The starting design is an antibody Fv directed at a DUF1971 domain-containing protein from Alphaproteobacteria. It sits with its third heavy-chain loop, CDR-H3, lying along a stretch of the target, flanked by CDR-H2 and the light-chain loops. Every structure and outcome here is a computed prediction, with no binding measurement behind it.

Target sequence: MPRWPEGLVAYRRSPEFTEDTIPGGLLKAHATKPGVWAKLHVLAGSLRFRDLQNGEELLLSEGVHPQIFPASLHEVEPCGPIRFFVEFYKPQ

Starting design: VH: EVQLVESGGGVVQPGGSLRLSCVASGFTFSDNNMNWVRQAPGKGLEWVAFVIGGSSSKYYAESVRGRFTISRDDSKNTVFLQMDSLRPEDTAIYYCAKDIQKDDGYYSVGDFEHWGQGTLVTVSS VL: QSALTQPASVSGSPGQSITISCTGTTSDIGGKDLVSWYQQHPGKAPKAIIFDVSKRPSGISNRFSGSKFGNTASLTISGLQAEDEADYYCAAYARGMRILFGGGTKVTVL

Here is the predicted structure of the unmutated complex.
Amino acid sequence: MPRWPEGLVAYRRSPEFTEDTIPGGLLKAHATKPGVWAKLHVLAGSLRFRDLQNGEELLLSEGVHPQIFPASLHEVEPCGPIRFFVEFYKPQ
Amino acid sequence: EVQLVESGGGVVQPGGSLRLSCVASGFTFSDNNMNWVRQAPGKGLEWVAFVIGGSSSKYYAESVRGRFTISRDDSKNTVFLQMDSLRPEDTAIYYCAKDIQKDDGYYSVGDFEHWGQGTLVTVSS
Amino acid sequence: QSALTQPASVSGSPGQSITISCTGTTSDIGGKDLVSWYQQHPGKAPKAIIFDVSKRPSGISNRFSGSKFGNTASLTISGLQAEDEADYYCAAYARGMRILFGGGTKVTVL
């Protein structure tokens, strides 16, 4: 599995989202800006993660969170009730 | 004032090629996704392709995948559509469109906030 | 042809309200609130009037409103005016990066 560069630091955290509050942009194809990595933290429920470049899908749950690389095109979809947030990272 | 100006349309035979350009102004081009959307004469709209802001990530409609290539040159505020192996059904006005930017941590697609005037591509045998 | 079904035409008199429907499948519309609407006057480029089912871009009159129920999104134009005479297209983001348009609805102001 690809690994993040060393020295990434968290600099921003999204609000906590539910199936009713998730921004439409996350449900569409999207990517982080250049130089921005992200972690997707599921707190309760299940969230489908789809990598749009290679077609792979993951079912995310508590304790399972993908590491998102810059410019990686993806989308997410709730599988019923969900609580999650996004944490953004950049080089020190 | 946001402006999008397409060029490069014309008449071409089936199997031919054309390259469309769209020059943008009035916003930070590198921060915004750019799209091509087409409209056949007297018909509705069909999304063609996009390229994500700040990167070279791209995606294509199934009808054009493998024949069309979208690209961008951020130093010239320009998005391109290279169209190869053209077919009569590709005849349309091709619009350049900018997505709405909703969040400062990522780019997302699909809401075509601003559109150019379009450029006509005619593929006739 | 188009993945989303719209009526071919809708008409109304000045001051009335009209509604345009846009129907797809659960995977096209019903599972997500990702529907937008575009207005196109003859010979002009489309203009965004609604996104995310019901949100208006800046500068769009509150006479335009959107809603969704099940697999059908609706655009309502209240206080119909002559300048509302145009073609209207719905669009949806469907799973797997499929951006779909309806076939368009011609609105006539009588």

Numbering is sequential along each chain. Binder residues are marked VH or VL, and unmarked residues belong to the target. In CDR-H3, VH Y107 and VH V109 form backbone hydrogen bonds with target A31 and A29, while VH D103 and VH D111 form salt bridges with R12 and K28. CDR-H2 covers L73, and the light chain meets G24, L27 to A29, E75 and E77. Each design is compared with the baseline, the best design up to that point.

The first design substitutes G to S at position 105 of VH, in CDR-H3, and ranks far higher. The glycine only grazes the target. Serine hydrogen-bonds to Y11 and R12, pairs its backbone with that of K33 and rests against F88. Nearby, VH Y106 gains contact with T32 and F88, and VH D31 forms a salt bridge with K33, although VL K32 loses its hydrogen bond to L27. A small polar side chain appears to fill an unused site and settle the loop. This design becomes the baseline.

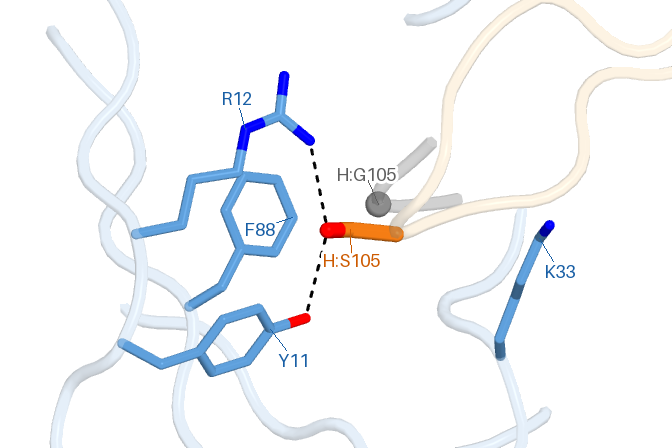
G to S at VH position 105 beside target Y11, R12, K33 and F88, with the old side chain in gray, the new one in orange and target residues in blue. Dashes in these pictures mark polar contacts in a single prediction; the text follows the consensus of the predictions, so the two can differ.

With Y to W at the adjacent VH position 106, the design is inferior by the score. Tyrosine lies against G25, L26, H30, T32 and F88. Tryptophan keeps L26, H30 and F88 but gives up the other two, and the VH D31 salt bridge disappears. The larger ring system probably matches this surface less closely, so tyrosine stays.

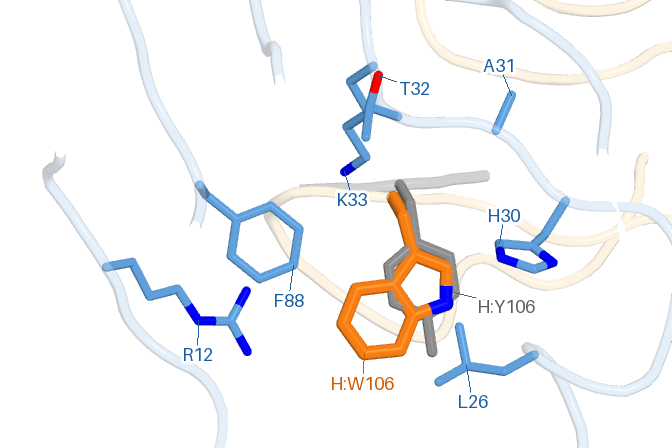
Y to W at VH position 106, with target L26, H30, T32 and F88.

The next design combines G to T at position 54, S to N at 105 and Y to W at 106 in VH with G to P at 96 in VL, and it ranks lower. VH T54 gains contact with P34, but VH N105 lacks the serine's bond to R12, and VH W106 packs only against L26 and F88. VL P96, having no amide hydrogen, loses the glycine's backbone bond to E75. Tryptophan is unfavorable alone, which leaves the effect of the other three uncertain. None is kept.

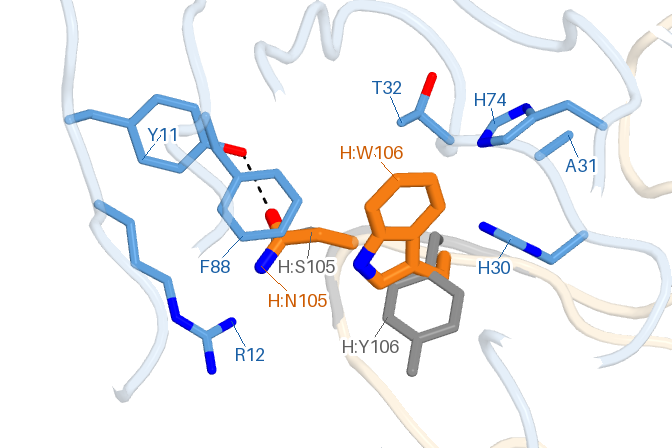
Y to W at VH position 106 and S to N at VH position 105, with target Y11, R12, H30 and F88.

Substituting Y to P at VH position 107 leaves the design far inferior by the score. Tyrosine pairs its backbone with A31 and packs against K33 and P34, whereas proline merely brushes G25. VH D103 also loses R12, and VH S105 loses its bonds to Y11 and K33. Proline removes both the aromatic ring and a backbone hydrogen-bond donor, which likely displaces this part of the loop.

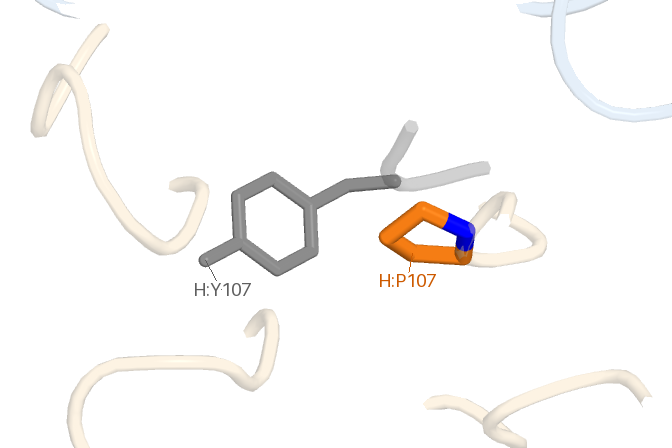
Y to P at VH position 107, with the old binder laid onto the new pose and no target residue near enough to draw.

A design carrying Y to R at position 106 and G to L at 110 in VH, plus R to F at 95 and G to L at 96 in VL, ranks far lower. VH R106 retains some packing but leaves G25 and H30, and VH L110 is as marginal to K28 as the glycine. In CDR-L3, VL F95 removes an unfavorable charge near R50 but also the salt bridge with E77, while VL L96 loses the backbone bond to E75. The cost cannot be assigned to one substitution.

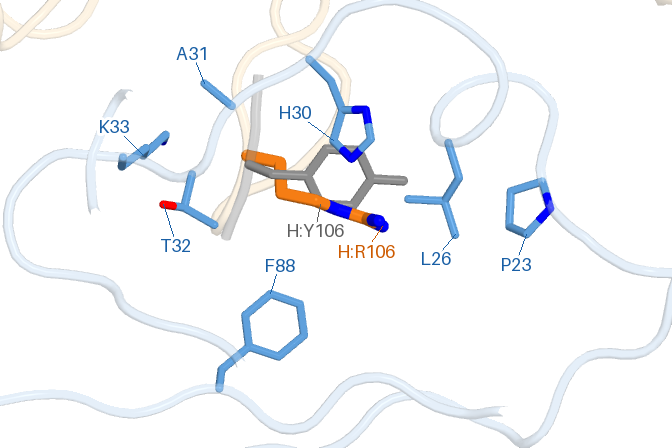
Y to R at VH position 106, with target L26, A31, T32 and F88.

D to N at position 31, G to N at 54 and Y to S at 107 in VH, together with Y to F at 93 in VL, give a far lower rank. Neutral VH N31 loses the salt bridge with K33, and VH N54 hardly reaches the target. VH S107 preserves the backbone bond to A31 but no longer covers K33 or P34. Without a hydroxyl, VL F93 loses the hydrogen bonds to A29 and E75. Any of these losses may contribute.

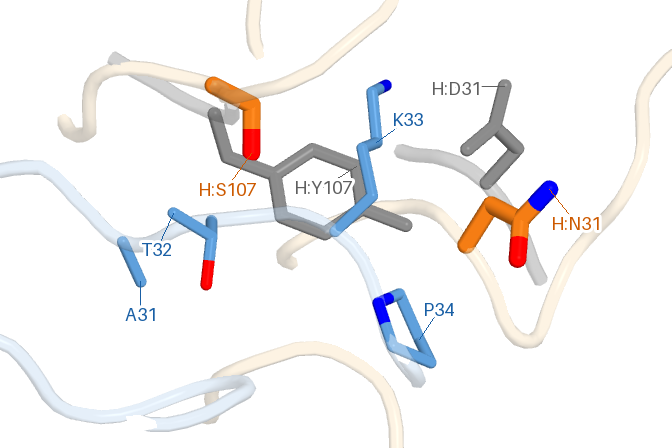
Y to S at VH position 107 and D to N at VH position 31, with target A31, K33 and P34.

Y to K at VH position 106, made alone, is far inferior by the score. Lysine packs against L26 and H30 and hydrogen-bonds to the latter, but abandons G25, T32 and F88. The salt bridges of VH D31 and VH D103 also go. A flexible, charged chain seems a poor replacement for a flat ring on this partly hydrophobic surface.

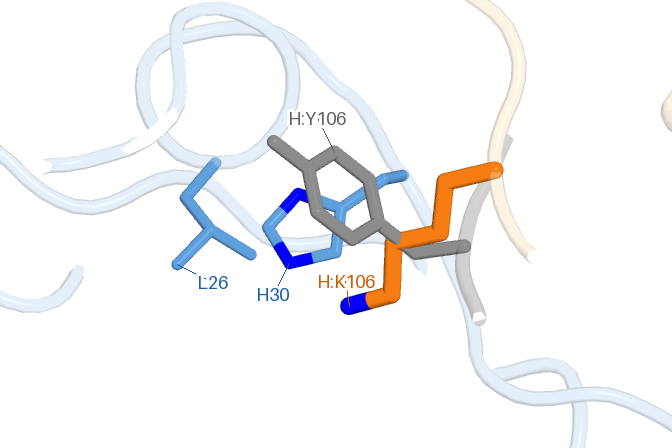
Y to K at VH position 106 with target L26 and H30, the old binder laid onto the new pose.

When VH takes D to L at position 31, F to M at 50 and S to A at 108, and VL takes Y to G at 93, the design ranks far lower. VH L31 trades the K33 salt bridge for contact with P34, and VH M50 largely lets go of L73. VH A108 keeps G25 and adds K28. VL G93 loses all of the tyrosine's packing and hydrogen bonds, a plausible cause that this combination does not isolate.

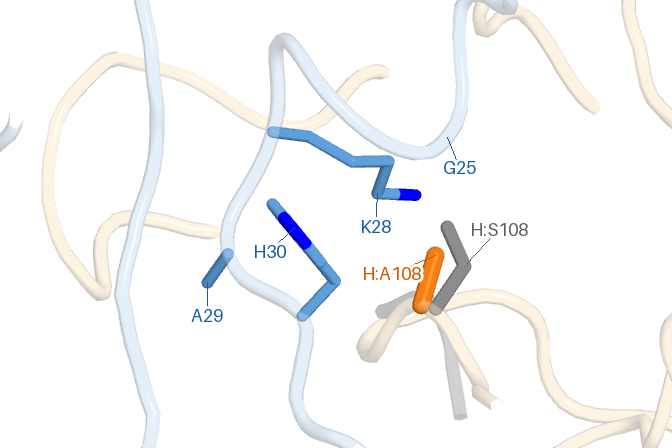
S to A at VH position 108, with target G25, K28, A29 and H30.

G to T at VH position 110 yields a design that is far inferior by the score. Both residues only skim K28. Elsewhere, VH F50 loses L73 and VH D103 gains a bond to K33, which hardly explains so large a drop. CDR-H3 may need the small size or backbone freedom of glycine here.

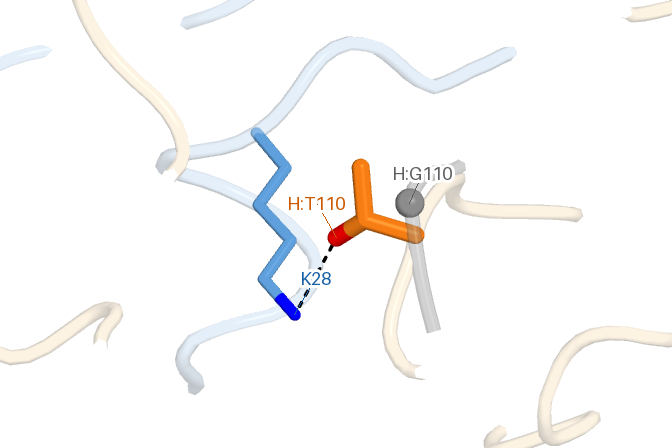
G to T at VH position 110, with target K28.

Another design joins Y to I at position 59, Y to E at 106 and S to T at 108 in VH with K to G at 32 in VL, and ranks far lower. VH I59 keeps L73 but loses L52, and VH E106 retains only F88 from the tyrosine's broad footprint. VH T108 still meets G25, while VL G32, like the lysine, scarcely contacts L27. The loss at VH position 106 fits the earlier results, though its share is unknown.

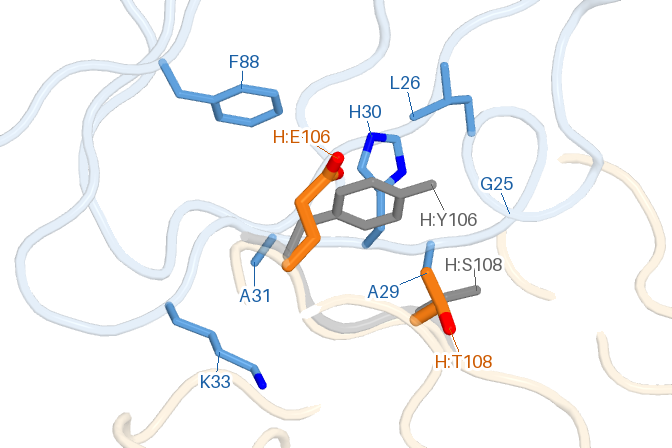
Y to E at VH position 106 and S to T at VH position 108, with target G25, L26, H30 and F88.

With L to Q at VL position 34, in CDR-L1, the rank is far lower. Glutamine keeps the leucine's contacts with G24 and K28 and adds L27, so the local contacts do not explain the result. Partly burying a polar amide may be costly. Farther away, the VH D31 salt bridge and the packing of VL M97 against L52 are lost.

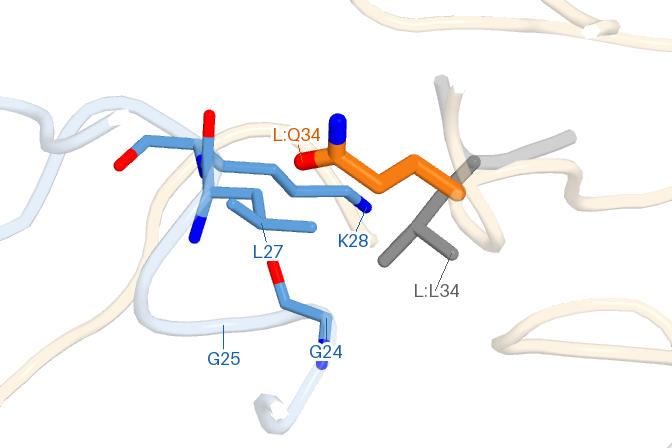
L to Q at VL position 34, with target G24, G25, L27 and K28.

K to Y at VL position 32, in the same loop, is superior by the score. The baseline's lysine makes only a glancing contact with L27. Tyrosine packs against L27, E77 and P78 and hydrogen-bonds to E77, while VL R95 gains a bond to the L27 backbone and a salt bridge with E75. A ring tipped with a hydroxyl appears to suit this mix of nonpolar and acidic groups. The substitution enters the baseline.

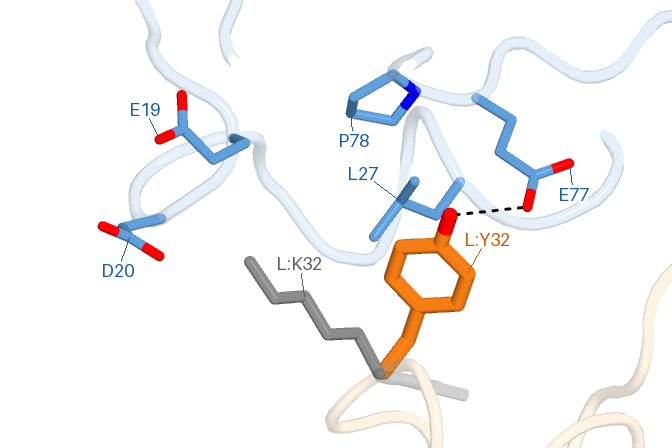
K to Y at VL position 32, with target L27, E77 and P78.

D to S at VH position 103, combined with Y to I at 32, L to F at 34 and D to S at 52 in VL, ranks far lower. The two serines remove salt bridges, from VH D103 to R12 and from VL D52 to K28. VL I32 holds none of the tyrosine's contacts, whereas VL F34 meets the same residues as leucine. The lost charge pairs and ring contacts probably add up, but they are not separated here.

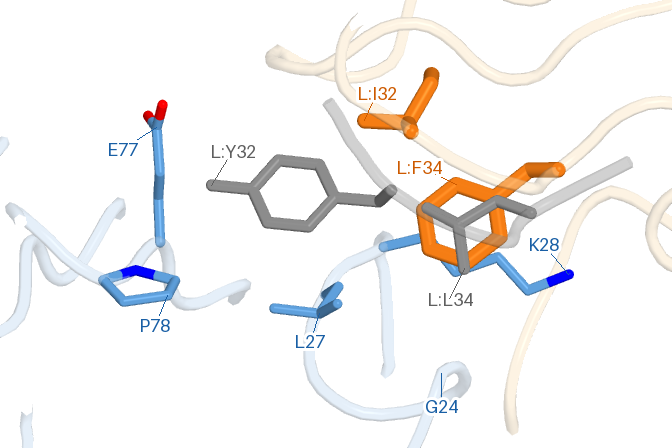
L to F at VL position 34 and Y to I at VL position 32, with target G24, L27, K28, E77 and P78.

A design with S to T at position 57, Q to N at 101 and D to P at 104 in VH, and I to L at 99 in VL, ranks higher. VH T57 and VH N101 preserve hydrogen bonds to the A71 backbone and to K33, respectively, and VL position 99 stays off the target. VH P104 packs against R12, which the aspartate hardly reaches, and may stiffen the loop. VH D103 gains a backbone bond to K33, and VH K102 no longer sits near the like-charged K28. No single substitution can take the credit, and all four join the baseline.

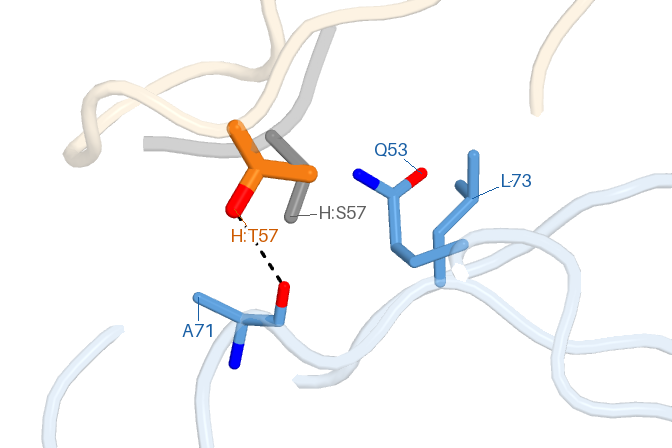
S to T at VH position 57, with target Q53, A71 and L73.

Y to M at VL position 93 makes the design far inferior by the score. Tyrosine packs against K28, A29 and E75 and hydrogen-bonds to the A29 backbone and to E75. Methionine keeps only the K28 contact. Together with the earlier phenylalanine and glycine variants, this suggests that the site uses both ring and hydroxyl.

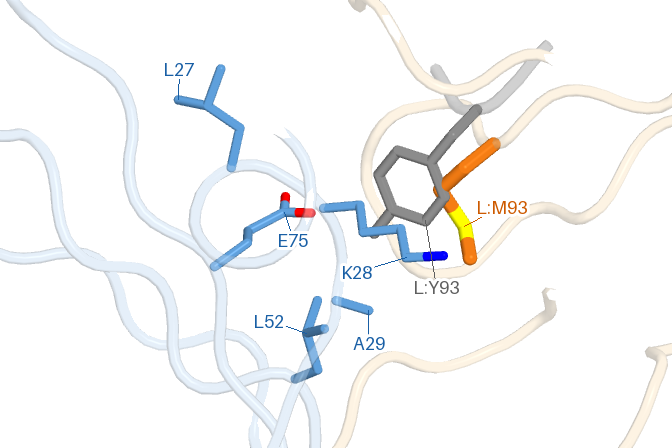
Y to M at VL position 93, with target K28, A29 and E75.

Substituting D to E at VH position 111 gives a far lower rank. The salt bridge with K28 survives, but VH S108 loses a hydrogen bond to the G25 backbone and VL R95 stops packing against E77. These modest changes explain little of the drop. The extra methylene may force the loop to shift to maintain the charge pair.

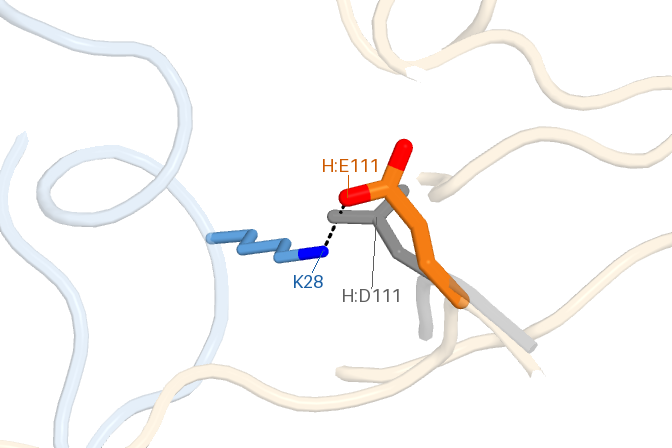
D to E at VH position 111, with target K28.

The best design overall carries S to T at position 57, Q to N at 101, D to P at 104 and G to S at 105 in VH, with K to Y at 32 and I to L at 99 in VL. It ranks far higher than the starting design, and its interface is predicted with confidence.

Best design: VH: EVQLVESGGGVVQPGGSLRLSCVASGFTFSDNNMNWVRQAPGKGLEWVAFVIGGSSTKYYAESVRGRFTISRDDSKNTVFLQMDSLRPEDTAIYYCAKDINKDPSYYSVGDFEHWGQGTLVTVSS VL: QSALTQPASVSGSPGQSITISCTGTTSDIGGYDLVSWYQQHPGKAPKAIIFDVSKRPSGISNRFSGSKFGNTASLTISGLQAEDEADYYCAAYARGMRLLFGGGTKVTVL

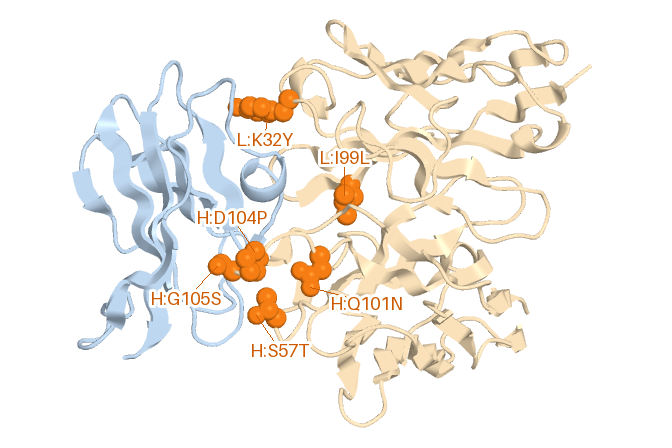
The whole final complex, with the target in pale blue, the binder in pale orange and side chains that differ from the start as orange spheres.

Against this target, the predictions favor a CDR-H3 whose backbone pairs with A29, A31 and K33. They favor a small hydroxyl side chain at VH position 105 for Y11 and R12, tyrosine at VH 106 for the surface around L26, H30 and F88, and tyrosine at VH 107 over K33 and P34. Tyrosines at VL 32 and VL 93 supply both packing and hydrogen bonds to the acidic E77 and E75. Aspartates at VH 31, VH 103, VH 111 and VL 52 answer the target's K33, R12 and K28, although only VH 111 is varied alone. Nonpolar CDR-H2 side chains cover L73.

The predictions disfavor tryptophan or a charged residue at VH 106, proline at VH 107, replacing the glycine at VH 110, lengthening the acid at VH 111, glutamine at VL 34 and removing the tyrosine at VL 93. The predicted gains come where loosely engaged residues acquire contacts while this network stays intact.